# Nanobody design against a cupin type-2 domain

Target, a cupin type-2 domain-containing protein from Pseudomonadota: MALPHAQSGEVASVRPLGAQLAGATTSAILKAGQLEVMRVVLPAGKAMREHQTQGEATVQCLEGAVEFHAGESVQLMQPGDFVHLAPRSPHALKAVKDSSVLLTICLVPG

Starting nanobody: EVQVVESGGGLVQPGGSLRLSCAASGFAFIINLKGMGWYRQAPGNQHERVAIILADGSANYPDSVKGRFTISRDNAKNTGYLQMNSLKSEDTAVYYCAAFTRGRIPRMYWGQGTQVTVSS

Structure prediction before any mutation:
């Protein structure tokens, strides 16, 4: 059972999972009226296949190393690297090593 | 100016070997990169990563080349390498060396590529 989502004003930690990363799965940190925040866990060699979101999003690498793909562009994200995505921007993530990233999505009315 | 130059490609028979080289200039030193990778592209295909070496020295390979290809770097010569053994016809492609820089706005650079052709 995942822990309850963080409520307004509650501090949540997104520090690297470290040794616990190998057994971890993607989990929600919060889902509020305008924002959804998740830790996405990607084992080495695994991918979050090409997708897009209606609203803006950000991806921040928390641990490991992840390729960020957008069109023909490839970038290497390491801990502390951050990327912004405009609405409906297709992108994919491909883990080079066991990784987790923080995904923040702006929730827009459909 | 930042430049990456690949070399060492050529024509080789199946089962043969080649060693590709990657020279980087303009941003000085391979030791200062976040990582360095080798990508390949055959006509009509997207770029496929075949090797990457990270700043901590760890390397990663897709299953299609694991055990046959080895990425390395020589910081003294400011040069990266891809040793390709047991080459197969499906390895035929243009090979690009990608340099991933550090900084507030990191960038990726690769050159014109070097052709590898595996044909009997």
């Amino acid at each position: 059972m995942a822990l309850p989502h963080a409520q307004s004003g509650e501090v949540a930690s997104v520090r690297p999972l470290g040794a616990q990363l190998a057994g971890a799965t993607t989990s929600a940190i919060l889902k509020a009226g305008q924002l959804e925040v998740m830790r996405v866990v990607l084992p080495a060699g695994k991918a979050m296949r090409e997708h897009q979101t209606q609203g803006e999003a950000t991806v921040q690498c928390l641990e490991g190393a992840v390729e960020f793909h957008a069109g023909e562009s490839v970038q290497l994200m390491q801990p502390g690297d951050f990327v912004h995505l405009a609405p409906r921007s297709p992108h994919a993530l491909k883990a080079v090593k066991d990784s987790s990233v923080l995904l923040t999505i702006c929730l827009v009315p459909g | 100016e930042v430049q990456v130059v690949e070399s060492g490609g050529g024509l080789v028979q199946p089962g043969g070997s080649l060693r590709l080289s990657c020279a980087a200039s303009g941003f000085a030193f391979i030791i200062n990169l976040k990582g360095m990778g080798w990508y390949r592209q055959a006509p009509g295909n997207q770029h496929e990563r075949v090797a990457i070496i990270l700043a901590d020295g760890s390397a990663n390979y897709p299953d299609s080349v694991k055990g046959r290809f080895t990425i390395s770097r020589d910081n003294a010569k400011n040069t990266g390498y891809l040793q390709m053994n047991s080459l197969k016809s499906e390895d035929t492609a243009v090979y690009y060396c990608a340099a991933f820089t550090r900084g507030r706005i990191p960038r990726m650079y690769w050159g014109q590529g070097t052709q590898v052709t595996v044909s009997s």

The site centers on the target strand from Val74 to Gln78, together with Asp81, Glu67 and the loop residues Val96 and Lys97. In the starting binder, Phe100 of CDR3 lies on that strand, and Ile52 and Leu54 of CDR2 meet target Val96. Binder Lys34, Arg49 and Asp56 form salt bridges with target Asp81, Glu67 and Lys97, respectively.

All binding verdicts come from scoring predicted structures, so neither structures nor outcomes are measured. Numbering is sequential along each chain and follows no antibody scheme. Each candidate is made from, and compared with, the best design so far, called the parent sequence.

## The binder face around target Leu76

The predicted binding call for Gly35Lys is a large loss. Binder Gly35, in CDR1, only grazes target Leu76, and with lysine the nanobody cannot be placed reliably. A long, charged side chain probably has no room beside this hydrophobic residue.

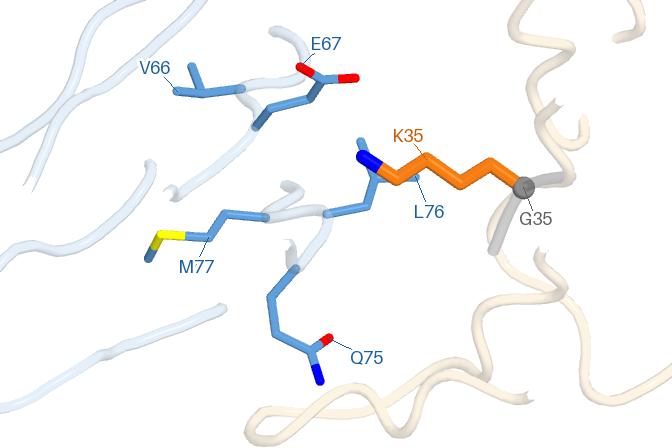
Gly35Lys laid onto the parent's pose, with the old residue gray, the new side chain orange and target residues, including Glu67 and Leu76, blue. Dashes in these pictures mark polar contacts in a single prediction; the description keeps to bonds found in a majority of the models.

What Pro106Leu with Met108Val produces is essentially unaltered predicted binding. In CDR3, Leu106 makes a backbone hydrogen bond to target Gln75 and rests against Gln75 and Asp81, while Val108 also meets Gln75. The original residues only brush the target, but the added contact brings no clear benefit and the pair is not kept.

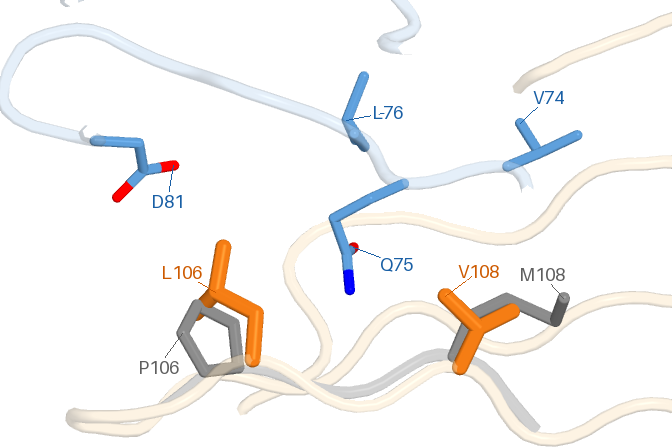
Pro106Leu and Met108Val beside target Val74, Gln75, Leu76 and Asp81.

With Ile52Tyr, the nanobody is predicted to be a far poorer binder than the parent sequence. Binder Ile52 nestles against target Leu76 and Val96, whereas the tyrosine variant has no dependable pose. The larger, polar-tipped ring may crowd this aliphatic patch.

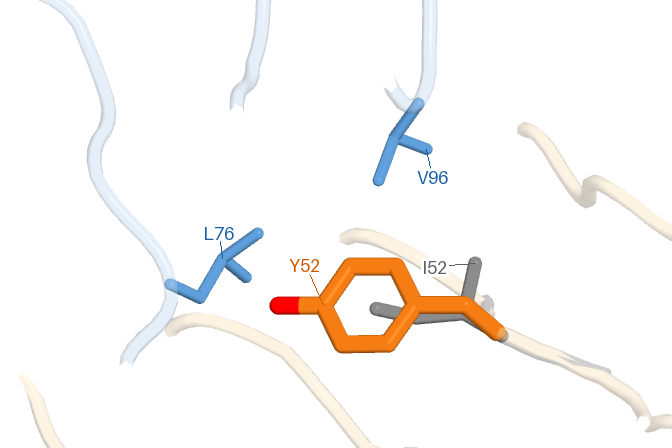
Ile52Tyr laid onto the parent's pose, with target Leu76 and Val96.

Computed scoring places Gly57Asp about level with the parent sequence, which stays. Neither residue at this CDR2 position holds a lasting contact with the target, which probably explains why the charge is tolerated.

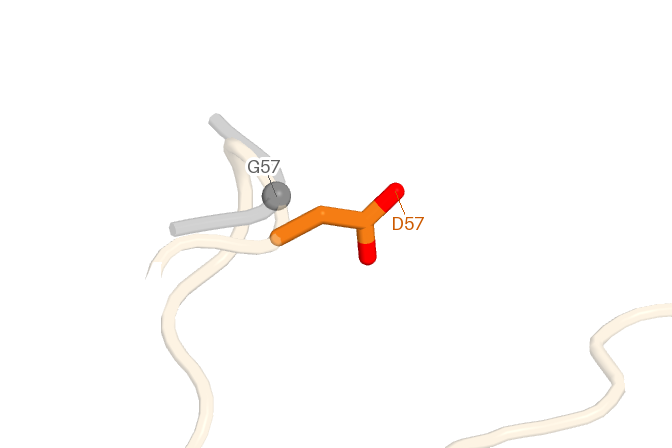
Gly57Asp, with no target residue near enough to draw.

For Ile52Leu with Phe100Tyr, the predicted call is a loss. In the parent, both binder positions touch target Leu76, and Phe100 also covers Val74 and Gln75. The variant's placement is uncertain. Altered branching or the new hydroxyl could disturb a close fit, but their effects cannot be separated.

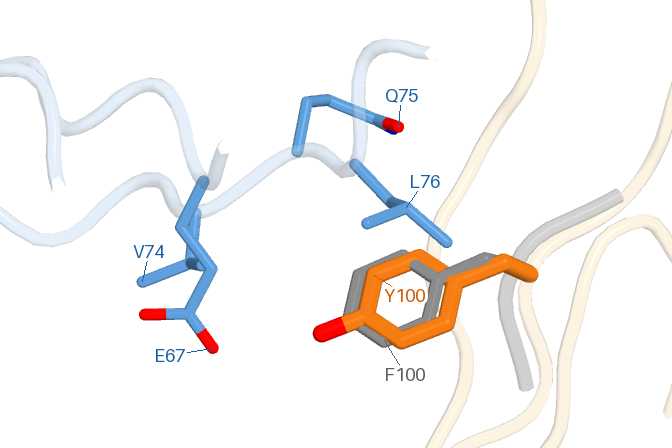
Phe100Tyr with target Glu67, Val74, Gln75 and Leu76.

## Around target Gln78 and Asp81

Ser58Thr with Arg102Gln produces tighter predicted binding, and this candidate becomes the parent sequence. In CDR3, Arg102 has no stable partner, whereas Gln102 hydrogen-bonds to target Gln78. Binder position 58 skims target Lys97 before and after, and binder Leu54 gains packing against Ala65 and Lys97. The amide pairing is a plausible contributor, though neither replacement is tested alone.

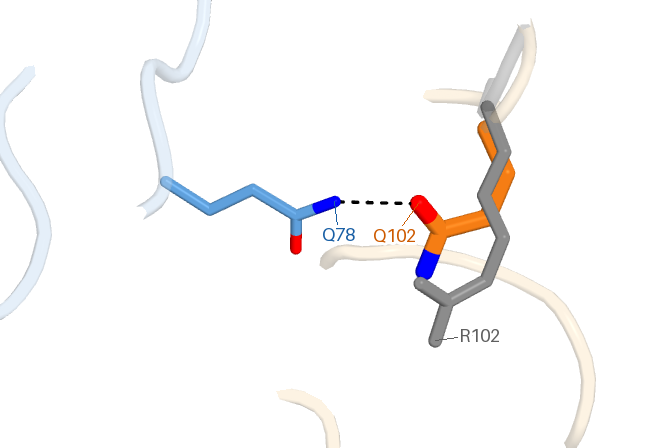
Arg102Gln with target Gln78.

Lys34His gives what is expected to be a far poorer binder. In CDR1, Lys34 hydrogen-bonds to the backbone of target Leu76, lies along Gln78 and pairs with Asp81. Histidine, shorter and mostly neutral, scarcely reaches Leu76 and Gln78 and loses the salt bridge. The hydrogen bonds from binder Gln102 and the Pro106 backbone also vanish, suggesting that position 34 steadies nearby contacts.

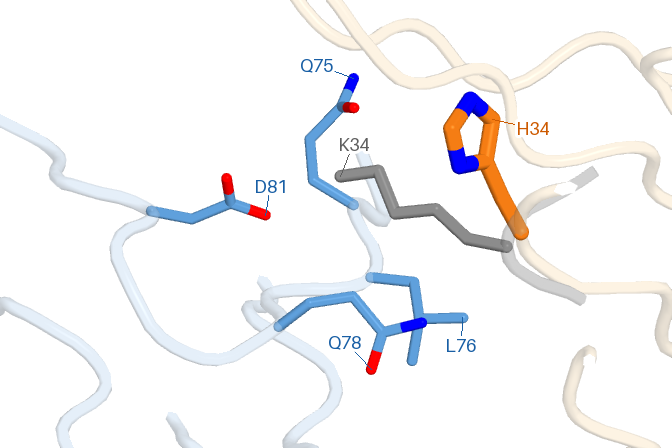
Lys34His with target Gln75, Leu76, Gln78 and Asp81.

Scoring of the modelled complex puts Gln102Asn roughly level with the parent sequence. The shorter amide still hydrogen-bonds to target Gln78, so either length appears to serve. The binder keeps Gln102.

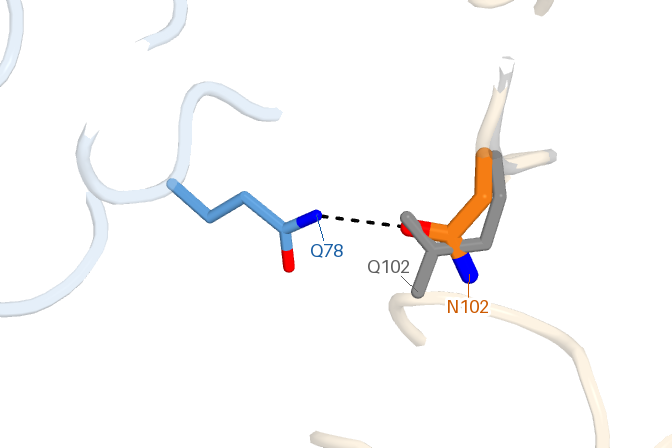
Gln102Asn with target Gln78.

## The hydrophobic center and its charged borders

The computed call for Gly35Ala with Phe100Trp is a large loss. Binder Gly35 and Phe100 both adjoin target Leu76, and enlarging them together leaves no trustworthy pose. Crowding is a reasonable inference, with either replacement possibly responsible.

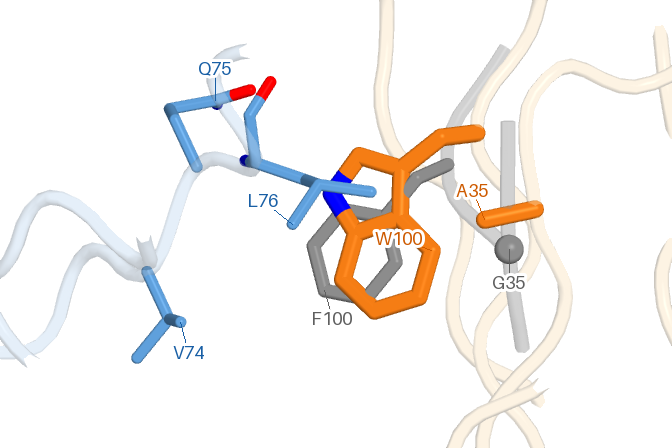
Gly35Ala and Phe100Trp with target Val74, Gln75 and Leu76.

What Ile52Trp with Gln102His produces is much weaker predicted binding. The parent's Ile52 contacts target Leu76 and Val96, and its Gln102 bonds to Gln78, but the variant cannot be positioned with confidence. This echoes the trouble with tyrosine at 52, although the histidine may contribute.

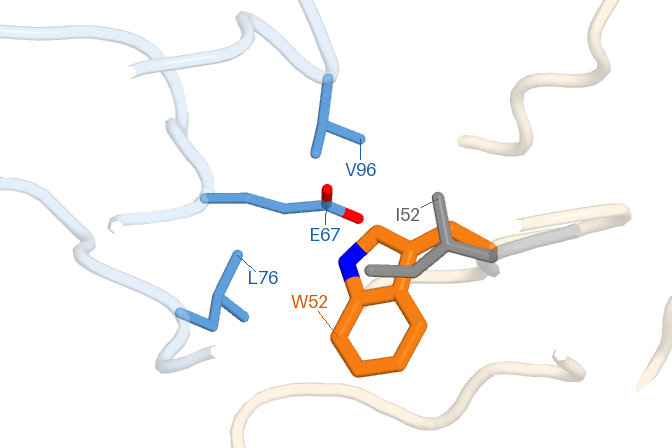
Ile52Trp with target Glu67, Leu76 and Val96.

Phe100Leu alone is predicted to make a far poorer binder. The phenyl ring spans target Val74, Gln75 and Leu76, and with leucine no convincing arrangement emerges. Hydrophobicity alone seems insufficient, as the strand apparently needs a broad, flat partner.

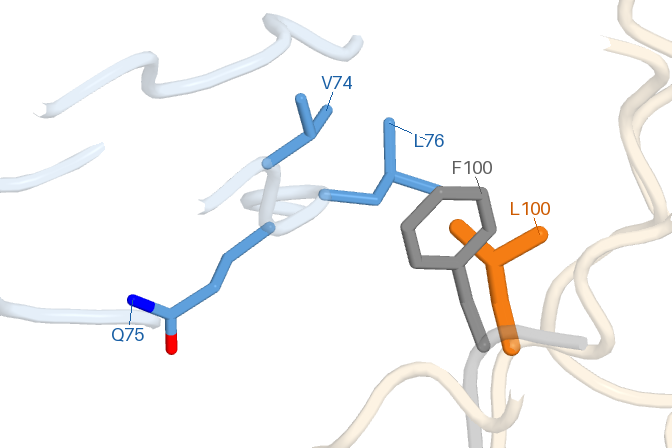
Phe100Leu with target Val74, Gln75 and Leu76.

Computed scoring places Lys34Arg with Arg107Lys above the parent sequence, and both are carried forward. Binder Arg34 retains lysine's contacts, adds a hydrogen bond to target Gln78 and packs against Leu76. Its guanidinium group can keep the Asp81 salt bridge while donating hydrogen bonds in several directions. Position 107 in CDR3 only grazes target Gln75 either way, so Arg34 is the likelier cause, though it is not isolated.

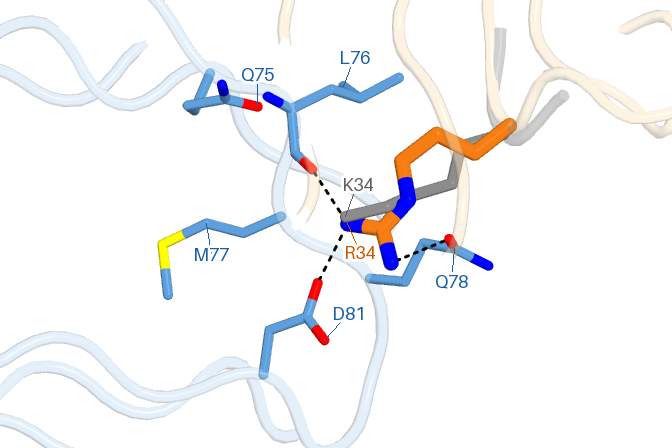
Lys34Arg with target Leu76, Gln78 and Asp81.

The predicted call for Leu54Phe is a large loss. Binder Leu54 fits among target Ala65, Leu76, Val96 and Lys97, and phenylalanine trades Leu76 for Gln78. Although binder Arg49 gains contact with Val96, Arg34 loses its hold on Leu76 and Asp56 loses its salt bridge to Lys97. The ring seems to displace its neighbors.

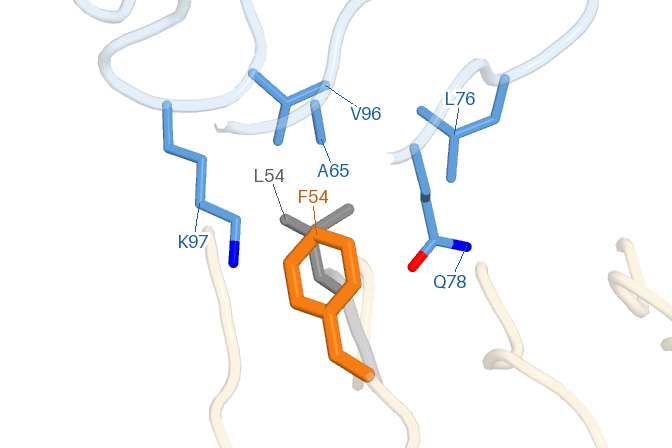
Leu54Phe with target Ala65, Leu76, Gln78, Val96 and Lys97.

Arg34Lys with Lys107Ile produces much weaker modelled binding. Binder Lys34 keeps the salt bridge but gives up arginine's hydrogen bond to target Gln78 and its packing on Leu76. Ile107 loses a faint touch on target Gln75, while binder Ile52 gains contact with Glu67. This fits a preference for arginine at 34, but Ile107 may share responsibility.

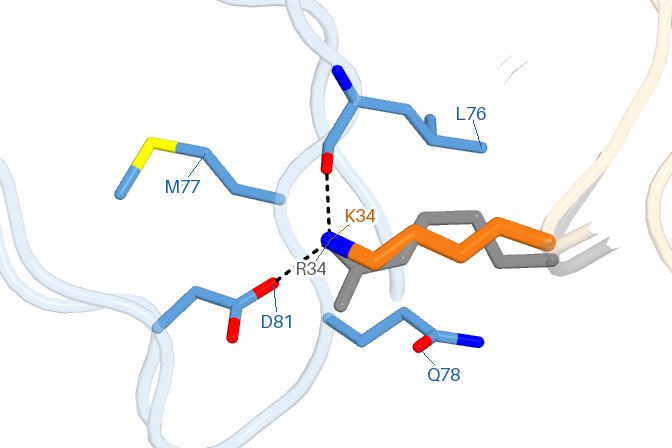
Arg34Lys with target Leu76, Met77, Gln78 and Asp81.

## Along the target strand from Val74 to Gln78

With Asn60Gly and Phe100Tyr, the nanobody is expected to be a poorer binder than the parent sequence. Glycine removes the CDR2 side chain that rests on target Val96 and hydrogen-bonds to its backbone. Binder Tyr100 keeps contact with target Leu76 but no longer covers Val74 and Gln75, and Leu54 leaves Ala65. Either replacement could explain the decline.

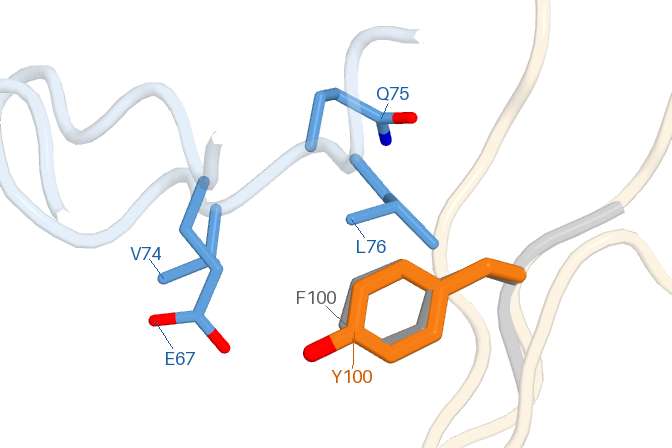
Phe100Tyr with target Glu67, Val74, Gln75 and Leu76.

Scoring of the prediction puts Asp56Tyr with Phe100Ile far below the parent sequence. The pair removes both the charge that meets target Lys97 and the ring that covers the strand, and the resulting pose is unreliable. The cost of each is unresolved.

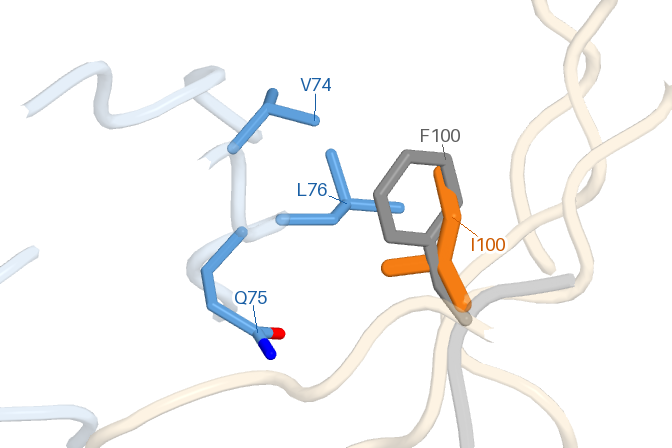
Phe100Ile laid onto the parent's pose, with target Val74, Gln75 and Leu76.

For Phe100Leu with Pro106His, the computed call is a large loss. Binder His106 keeps the backbone hydrogen bond to target Gln75 and adds a hydrogen bond and packing with Asp81. However, Leu100 retains only Leu76, and binder Ile52 and Leu54 lose target Leu76 and Ala65, respectively. The new contacts apparently cannot offset a replacement that already fares badly alone.

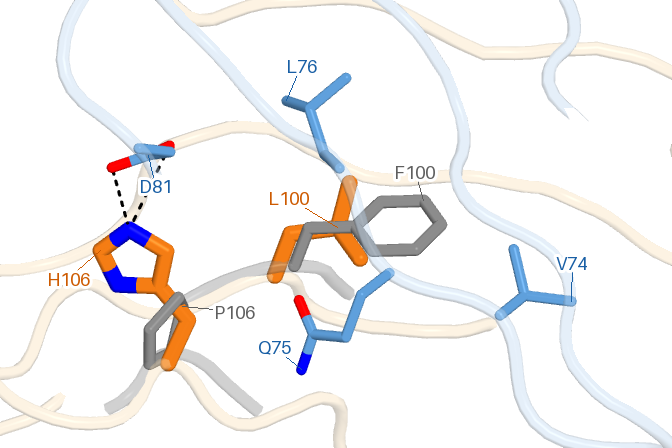
Phe100Leu and Pro106His with target Val74, Gln75, Leu76 and Asp81.

What Arg34His produces is much weaker predicted binding. Binder Arg34 ties together target Leu76, Gln78 and Asp81, while the histidine variant finds no well-defined pose. As with Lys34His, lost reach and charge are the probable reasons.

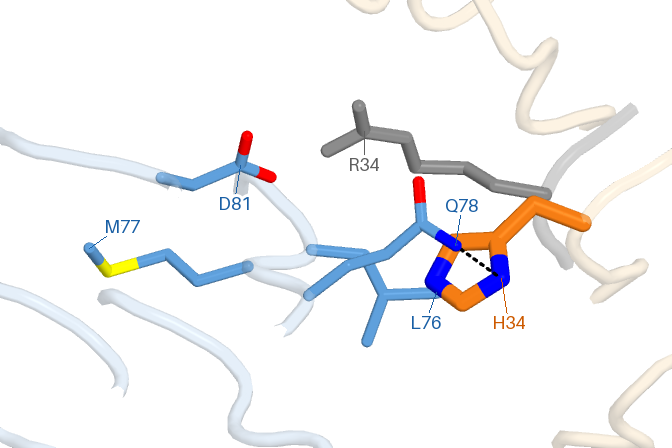
Arg34His with target Leu76, Met77, Gln78 and Asp81.

Met108Thr is predicted to make a better binder than the parent sequence and is kept. In CDR3, Met108 simply leans on target Val74, whereas threonine hydrogen-bonds to the Val74 backbone and to Gln75. In the binder framework, Trp110 now meets Val74, and Tyr39 and Arg49 pack against Glu67. The small hydroxyl-bearing side chain may satisfy the strand's polar groups while letting the framework settle closer.

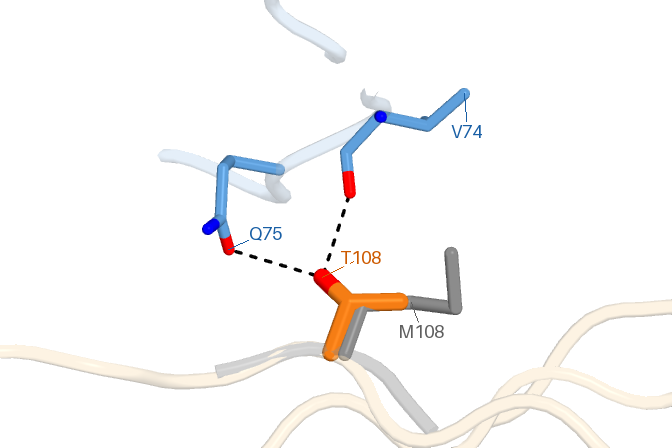
Met108Thr with target Val74 and Gln75.

## The whole interface

The best design overall: EVQVVESGGGLVQPGGSLRLSCAASGFAFIINLRGMGWYRQAPGNQHERVAIILADGTANYPDSVKGRFTISRDNAKNTGYLQMNSLKSEDTAVYYCAAFTQGRIPKTYWGQGTQVTVSS

It carries Lys34Arg, Ser58Thr, Arg102Gln, Arg107Lys and Met108Thr. Its predicted binding is far better than that of the starting nanobody, and the interface is modelled with moderate confidence.

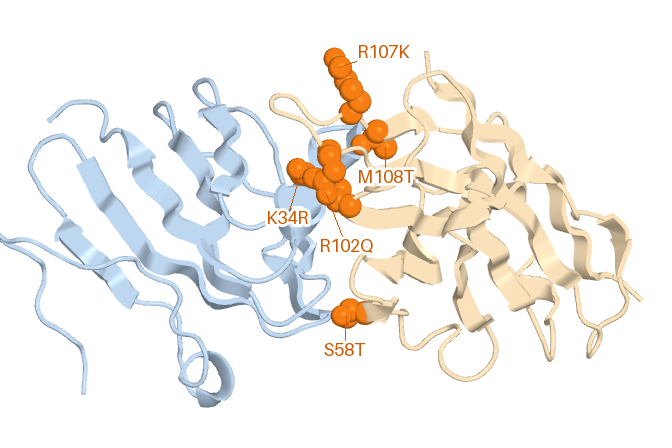
The final complex, with the target pale blue, the binder pale orange and side chains that differ from the start as orange spheres.

The predictions favor a closely fitted hydrophobic center over target Val74, Leu76 and Val96, with phenylalanine at binder position 100, aliphatic Ile52 and Leu54, and glycine at 35. Around it, they favor a long cation at 34, probably best as arginine, an amide at 102 facing target Gln78, and threonine at 108 beside the strand. The best design also retains binder Asp56 against target Lys97 and Asn60 against Val96. Its framework contacts, Tyr39 and Arg49 with target Glu67, His47 with Glu72 and Trp110 with Val74, are untested by replacement.

The predictions disfavor histidine at 34, lysine at 35, aromatic rings at 52 or 54, and leucine at 100. Every other candidate that gives up Phe100 also falls behind, although each carries a second replacement. Improvement appears most likely from polar contacts at the borders that leave the central packing intact.